# Binding the strand edges of a CapA family protein

The binder covers a surface of β-strands, with neighboring helices and loops, on a CapA family protein from Sphingomonadales. Hydrophobic side chains, exposed backbone and a few charges make up this surface.

Target sequence: MSSHIAAAKAEADFVVVALHKGITHRPAELAPYERPIAHAAIDAGADVVVGHHAHITRGIEFYRGKPIFHGLGNGVVVTHALSPAQDHPARAEWAARREQVFGFVPDPAYPLAPFHPEAVKGMIGRCRIDVDGTVETAFLPVWFAPPGRPEVATGEQAVIIGDYIDTIGQRAGLTALVSSKRAGWIILGNCPI

Starting minibinder, 63 residues: MRRIYVIVVDRSDEGFLEIYLASSEEAARRIARRFPRASVYPADLDDEGDLPAVVFAIALRRR

Folding the sequences together gives this model.
């Protein structure tokens, strides 16, 4: 991993690293290895790290001034093949199995989405790179409206989702802070250590 | 099958470049359609192995 990233950085001005990592369907929780491996990617030359983790949103941190989006949330509606129909006789058994295996009960408003109820809160990430090399990091709140459609969150829903993402980051000990908001985007700054 | 979409938007005539990160192909395509100089790069995270690694590098070189 590290030598591959270093080689890319030698030939590029900006390196984005995508990581497949972590434990599915656990809200706010990062496995002990998740931060170290993201930090190692930054140490090797990554300018942005983005994780795609198991159908639930994670927090955002800065490491050595570089952003890490630990998980953007689920931007894809799961097909009907993964869950019984809402009125199907097997629905209760399916829900009980989800609770037994993952510790949550699926929301009946999302009949085709076998996700934690908190997984309806998501984001789109953005990095803006100015000519002087300055990078502005932001995210756009996204809501997965029933039965699982991704929509840009607005008004109160955007506030709820922005606060949620900040909260799950704080629970995981992450350091990104809201510095401003502009046109629906939440602009982030690094918290000094 | 899990994918991250990196959308690179060249707005250098306005003094900057933008990179958007999305977990939905629909969102990525909608972002790209808003800009005349946008490229979508899917990052396939379909490795069910024990090592998380996909490197996606963007060269912002002048000619």
């Amino acid at each position: 991993m590290s030598s591959h990233i270093a080689a890319a950085k030698a030939e590029a001005d900006f390196v984005v690293v995508a990581l497949h990592k972590g434990i599915t369907h656990r809200p706010a929780e990062l496995a002990p290895y998740e931060r170290p491996i993201a930090h190692a990617a930054i140490d090797a030359g990554a300018d942005v790290v983005v994780g795609h983790h198991a159908h639930i949103t994670r927090g955002i941190e800065f490491y050595r001034g570089k952003p890490i989006f630990h998980g953007l949330g689920n931007g894809v509606v799961v097909t009907h093949a993964l869950s019984p129909a809402q009125d199907h006789p097997a629905r209760a058994e399916w829900a009980a199995r989800r609770e037994q295996v993952f510790g949550f009960v699926p929301d009946p408003a999302y009949p085709l989405a076998p996700f934690h109820p908190e997984a309806v809160k998501g984001m789109i990430g953005r990095c803006r790179i100015d000519v002087d090399g300055t990078v502005e990091t932001a995210f756009l709140p996204v809501w997965f409206a029933p039965p699982g459609r991704p929509e840009v969150a607005t008004g109160e829903q955007a506030v709820i989702i922005g606060d949620y993402i900040d909260t799950i980051g704080q629970r995981a000990g992450l350091t990104a802070l809201v510095s401003s908001k502009r046109a629906g985007w939440i602009i982030l700054g690094n918290c000094p250590i | 099958m899990r994918r991250i979409y990196v959308i690179v938007v060249d707005r250098s005539d306005e003094g900057f470049l933008e990179i958007y990160l999305a977990s939905s192909e629909e969102a990525a395509r909608r972002i790209a359609r808003r800009f005349p100089r946008a490229s979508v790069y899917p990052a396939d995270l379909d490795d069910e192995g024990d090592l998380p690694a996909v490197v996606f590098a963007i060269a912002l070189r002048r000619r």

All structures and outcomes here come from prediction, not measurement. Each mutant is made from the running best and compared with it. Substitutions are always in the binder, and target residues are marked as such.

## Mutant 1

In Leu21Phe/Ser23Glu/Ala43Ile/Ala53Val, Leu21 starts against target Phe69 and Gly125, and Ser23 hydrogen-bonds to target Gly73. Both alanines graze target Ala18.

Predicted binding is steady, so the starting design remains the running best. Phe21 reaches target Val16, Val48 and Val50, while Glu23 hydrogen-bonds to target His52. The hydrophobic patch apparently has room for a ring.

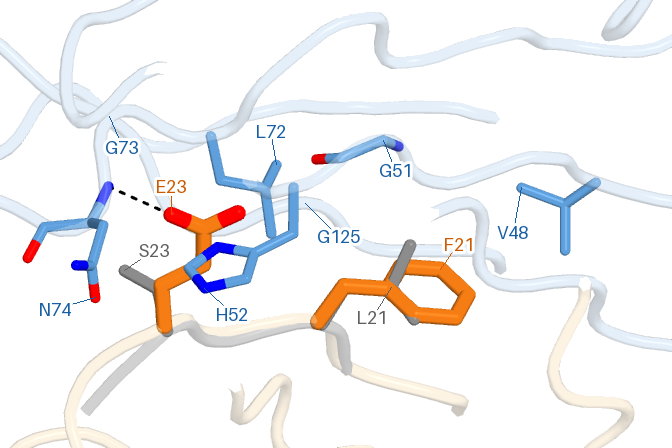
Leu21Phe/Ser23Glu near target Val48, His52 and Gly125, with old side chains gray, new ones orange and target residues blue. Each close-up shows one of several predicted models, with close polar atoms joined by dashes; the text goes by what most predictions agree on, which may be fewer bonds.

## Mutant 2

Ile4Glu/Phe16Gln/Ala22Gly replaces Ile4, against target Val50 and His52; Phe16, against target Arg128; and Ala22, which brushes target Leu72.

This binder is predicted to bind far more weakly and is dropped. No reliable pose emerges. Burying a carboxylate beside a valine is one plausible cost.

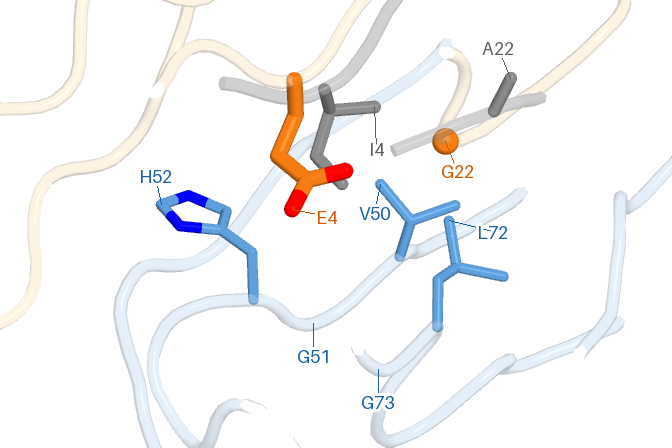
Ile4Glu/Ala22Gly near target Val50, His52 and Leu72.

## Mutant 3

Next comes Arg2Glu/Leu21Ile/Ala57Asp. Arg2 hydrogen-bonds to target His55, Leu21 meets target Phe69, and Ala57 lies near target Ala8, Val15 and Val16.

The model expects binding to fall sharply, and the running best stands. With no dependable pose, the cause is uncertain, though Asp57 would bring charge into nonpolar surroundings.

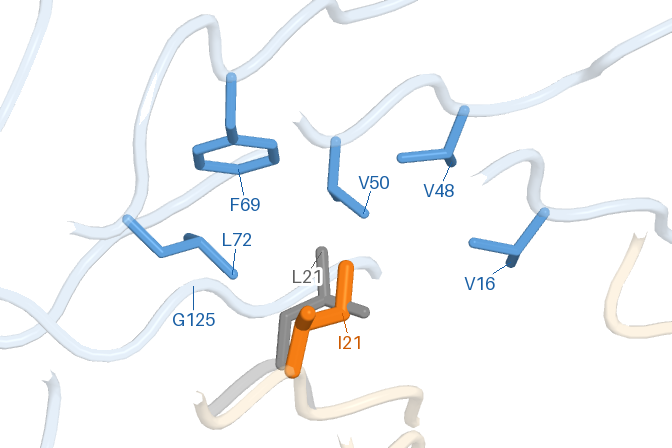
Leu21Ile near target Val16, Phe69 and Gly125.

## Mutant 4

Arg2Met/Phe16Arg/Pro52Asn/Ile58Leu alters contacts with target His52 and His55, Arg128, Ile37 and, lightly, Phe14, respectively.

The set leaves predicted stickiness about the same and is not kept. Met2 retains packing without the hydrogen bond. Arg16 forms a salt bridge with target Asp130, perhaps offsetting repulsion from target Arg128.

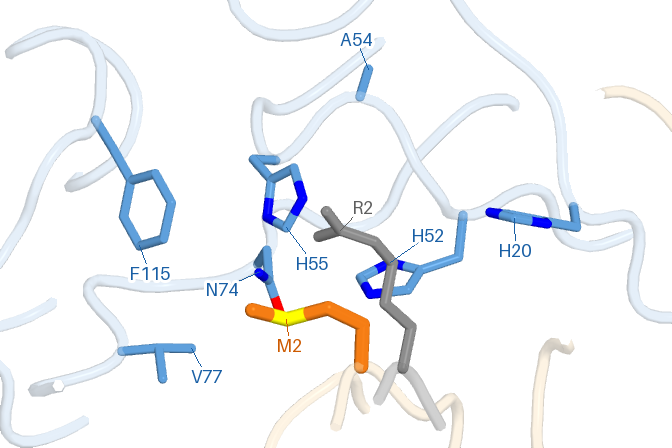
Arg2Met near target His52, His55 and Asn74.

## Mutant 5

In Phe16Ser/Leu45Met/Val55Ile, Phe16 starts on target Arg128 and Leu45 on target Ala18, His20 and His52. Val55 has no consistent partner.

Computed binding is steady, and nothing carries forward. Met45 loses target His20, while Ile55 reaches target His4 and Ile5. Ser16 still touches target Arg128, suggesting the ring is dispensable.

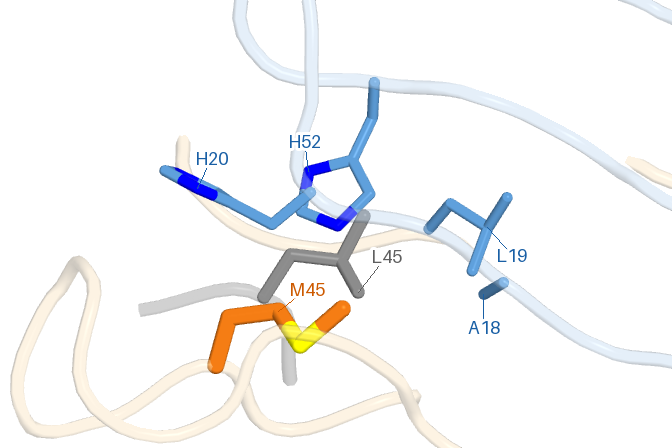
Leu45Met near target Ala18, His20 and His52.

## Mutant 6

Consider Phe16Tyr/Glu18Arg/Asp47Asn/Leu60His. Phe16 and Glu18 both contact target Arg128, the latter through a salt bridge. Asp47 grazes target His20, and Leu60 rests on target Phe14.

This binder is expected to bind much more weakly and is discarded. No pose is trustworthy, but turning the salt bridge into an arginine pair probably contributes.

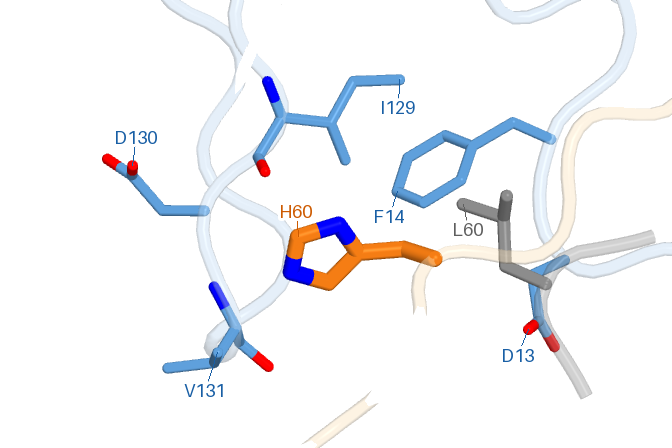
Leu60His near target Phe14 and Ile129.

## Mutant 7

Ser23Thr/Ser24His/Pro52Asp changes three loop residues. Ser23 contacts target Leu72 and Gly73, Ser24 skims target Gly75, and Pro52 meets target Ile37.

The model expects binding to hold, so the running best stays. Thr23 loses the hydrogen bond, His24 reaches target Val76 and Pro150, and Asp52 pairs its backbone with target His20. These loops seem adaptable.

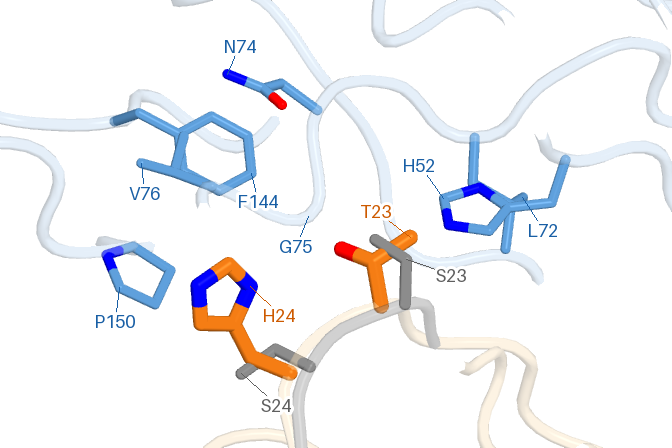
Ser23Thr/Ser24His near target Leu72, Val76 and Pro150.

## Mutant 8

In Ile4His/Ile19Met/Asp47His, Ile4 starts against target Val50 and His52, and Asp47 near target His20. Ile19 packs against target Phe14 and Ile129, pairing its backbone with target Cys127.

These substitutions make the binder far less sticky in the model and are dropped. No convincing pose remains. Losing two branched, strand-favoring hydrophobic residues may explain this.

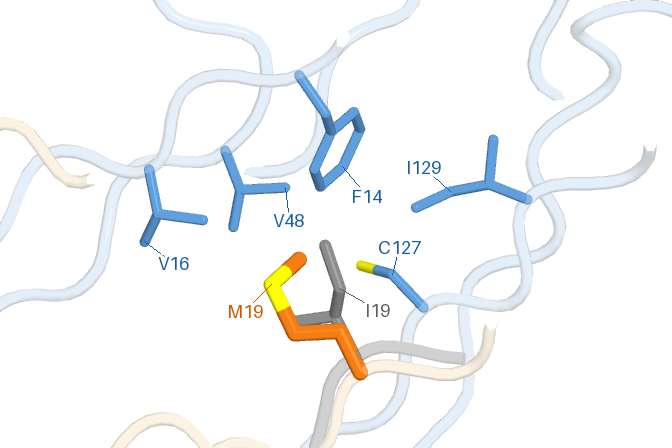
Ile19Met near target Phe14, Cys127 and Ile129.

## Mutant 9

Phe56Leu/Ile58Leu/Leu60Val changes the binder's last strand. Phe56 and Ile58 only brush target Val16 and its neighbors, while Leu60 lies on target Phe14.

Predicted binding is higher, and this becomes the running best. Backbone hydrogen bonds now join Leu56 to target Ala18, Leu58 to target Val16, and Val60 to target Asp13 and Phe14. Together, the new side chains probably let the strands pair more closely.

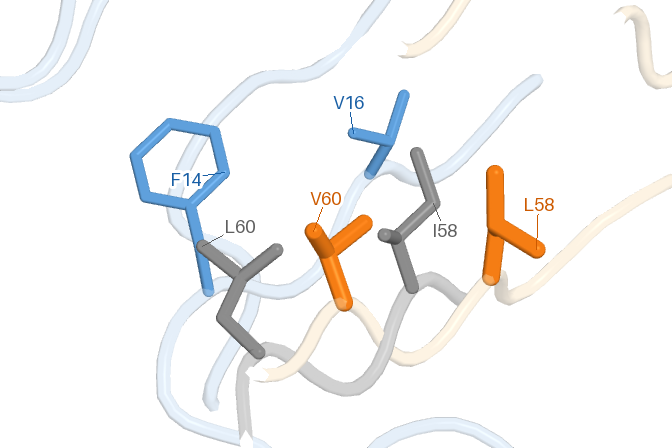
Leu60Val/Ile58Leu near target Phe14 and Val16, with the old binder laid onto the new pose.

## Mutant 10

In Ile4Val/Val6Thr/Glu18Met/Pro52Ala, the original partners are target Val50 and His52 for Ile4, target Val16 for Val6, target Arg128 for Glu18, and target Tyr33 and Ile37 for Pro52.

This binder is modelled to bind far more weakly and is set aside. It docks differently: Val4 and Thr6 lack stable contacts, and Met18 moves to target His4 and Ile5. Reduced hydrophobic packing and the missing salt bridge may both matter.

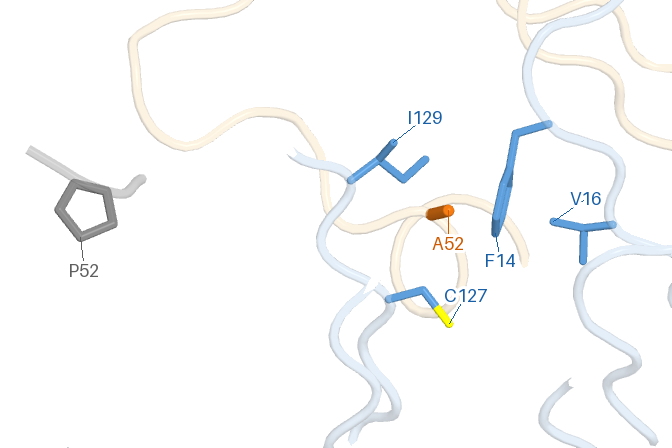
Pro52Ala near target Phe14 and Cys127, with the old binder laid onto the new pose.

## Mutant 11

Next is Glu18Asp/Ala22Thr/Ser23Ala/Ala57Val. Glu18 forms its salt bridge with target Arg128, Ala22 and Ser23 adjoin target Leu72, and Ala57 touches target Ile5.

The model expects binding to rise, making this the running best. Asp18 keeps the bridge and Val57 the contact, while Thr22 and Ala23 touch only lightly. Elsewhere, binder Glu26 gains a salt bridge with target Arg149. That bridge and valine's strand preference may help, but no substitution is isolated.

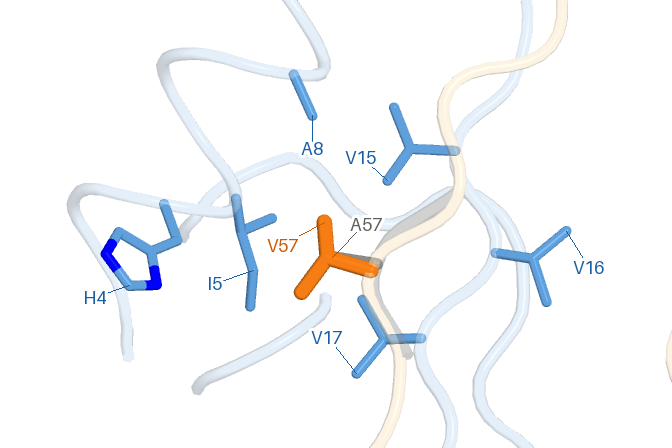
Ala57Val near target Ile5, Ala8 and Val16.

## Mutant 12

Leu17Met/Ile19Trp/Val55Phe changes three backbone-paired residues. Leu17 packs against target Ile129, Ile19 against target Phe14 and Val16, and Val55 against target Ala18 and Leu19.

The set makes the binder much less sticky in the model and is rejected. Trp19 keeps its contacts, but Met17 loses packing and Phe55 loses its backbone pairing. Binder Val60 also loses its bond to target Asp13. Extra bulk probably pries the strands apart.

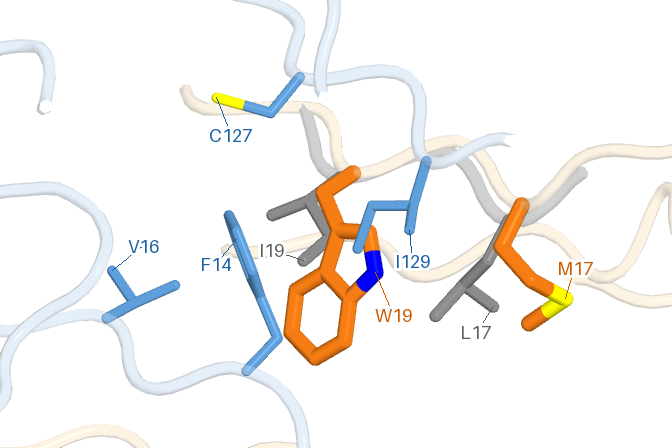
Ile19Trp/Leu17Met near target Phe14, Val16 and Ile129.

## Mutant 13

In Phe16Arg/Ala23Ser/Leu51Gln, Phe16 starts on target Arg128, Ala23 skims the target loop around Gly73, and Leu51's backbone bonds to target His20.

Computed binding is steady, leaving the running best unchanged. Arg16 sits beside a like charge, and Ser23 hydrogen-bonds to target Gly73 and Gly75. Gln51 retains the backbone bond, which needs no particular side chain.

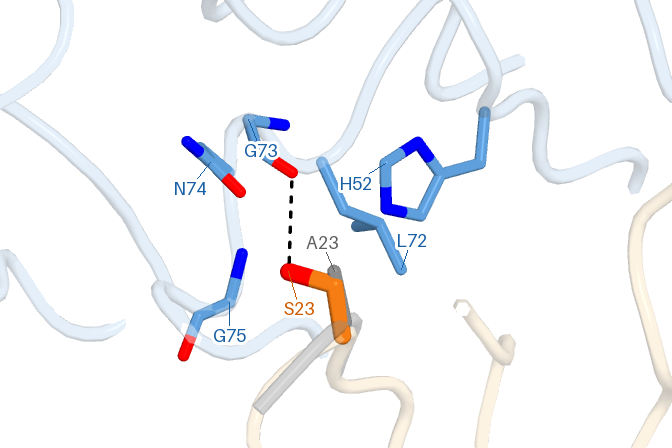
Ala23Ser near target Gly73 and Gly75.

## Mutant 14

Ile19Ala/Leu21Tyr/Arg61Glu replaces Ile19, on target Phe14 and Val16; Leu21, on target Phe69, Leu72 and Gly125; and Arg61, hydrogen-bonded to target Glu11's backbone.

This binder is predicted to bind far more weakly and is dropped. The pose shifts, Ala19 keeps only backbone pairing, and Glu61 disengages. Tyr21 spreads over the target's valines, but a gap at position 19 and a buried hydroxyl may outweigh that.

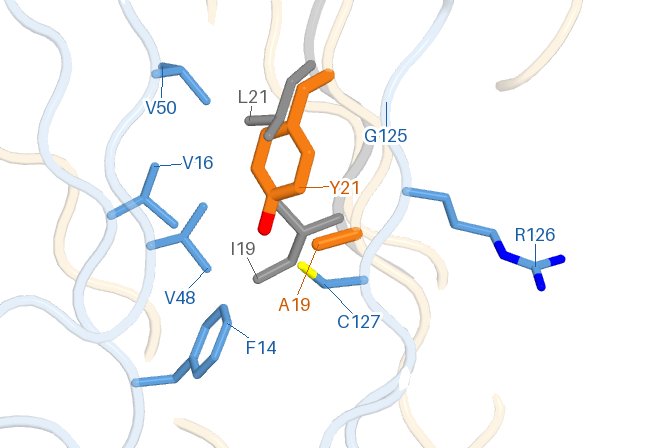
Leu21Tyr/Ile19Ala near target Phe14, Val16 and Val50.

## Mutant 15

In Leu17Ile/Ile19Pro/Leu51His, the old residues bond through their backbones to target Ile129, Cys127 and His20, respectively.

The model expects binding to fall steeply, so the running best stands. No credible pose is found. Proline lacks an amide hydrogen and probably breaks the strand pairing.

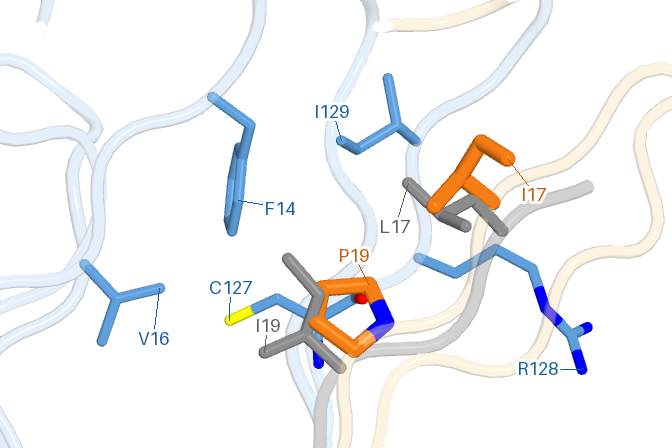
Ile19Pro/Leu17Ile near target Cys127 and Ile129.

## Mutant 16

Consider Ile4Leu/Phe16Asn/Leu58Ala. Ile4 contacts target Val50 and His52, Phe16 contacts target Arg128, and Leu58 pairs with target Val16.

These substitutions make the binder less sticky in the model and are not kept. The contacts survive, and Leu4 adds target Ala18 and Leu72, but binder Glu26 loses its salt bridge. The local contacts do not clearly explain the decline.

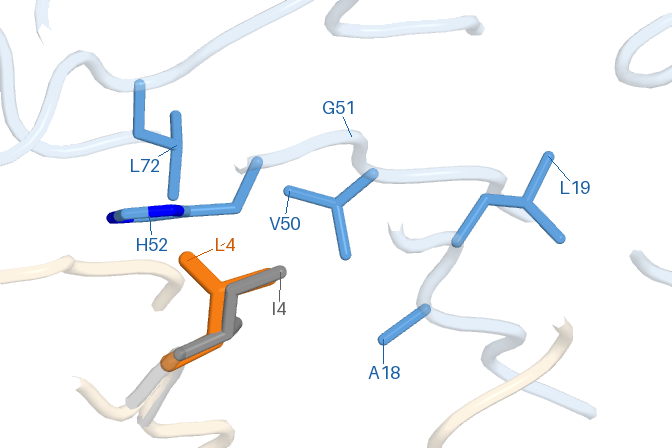
Ile4Leu near target Val50, His52 and Leu72.

## Mutant 17

In Phe16Arg/Ala23Pro/Leu51Glu, Phe16 starts against target Arg128, Ala23 near target Gly73, and Leu51 bonded to target His20.

Predicted binding is steady, and the running best stays. Pro23 packs along target Leu72 to Gly75, while Arg16 and Glu51 keep the old contacts. Binder Glu26 loses its salt bridge here too, so that bridge seems dispensable.

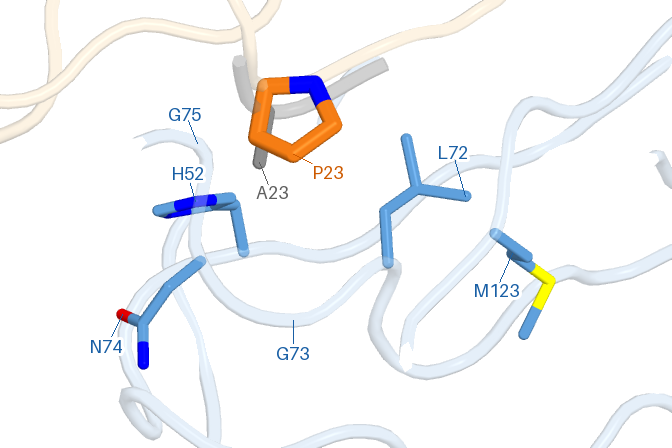
Ala23Pro near target Leu72, Gly73 and Gly75.

## What this target wants

The overall best is mutant 11, which also carries the substitutions of mutant 9. Its interface is confidently modelled, with better predicted binding than the start.

Final sequence: MRRIYVIVVDRSDEGFLDIYLTASEEAARRIARRFPRASVYPADLDDEGDLPAVVLVLAVRRR

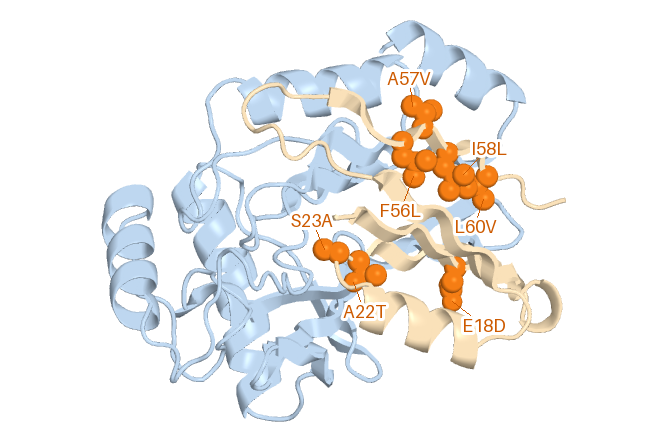
The final complex, with the target pale blue, the binder pale orange and side chains that differ from the start as orange spheres.

The predictions favor backbone pairing along two target strands: binder positions 15 to 21 against target Gly125 to Val131, and binder positions 53 to 60 against target Asp13 to His20. On the latter binder strand, they favor moderate aliphatic side chains: Val55, Leu56, Val57, Leu58 and Val60.

They also favor keeping binder Ile4 against target Val50, Ile19 against target Phe14 and Val16, leucine or phenylalanine at 21, and an acid at 18 facing target Arg128. Binder positions 16, 23 and 51 accept varied chemistry.

Since substitutions always come in groups, individual preferences remain inferences. The predictions argue against charge at binder positions 4 and 57, a positive residue at 18, proline or alanine at 19, and large rings at 19 and 55.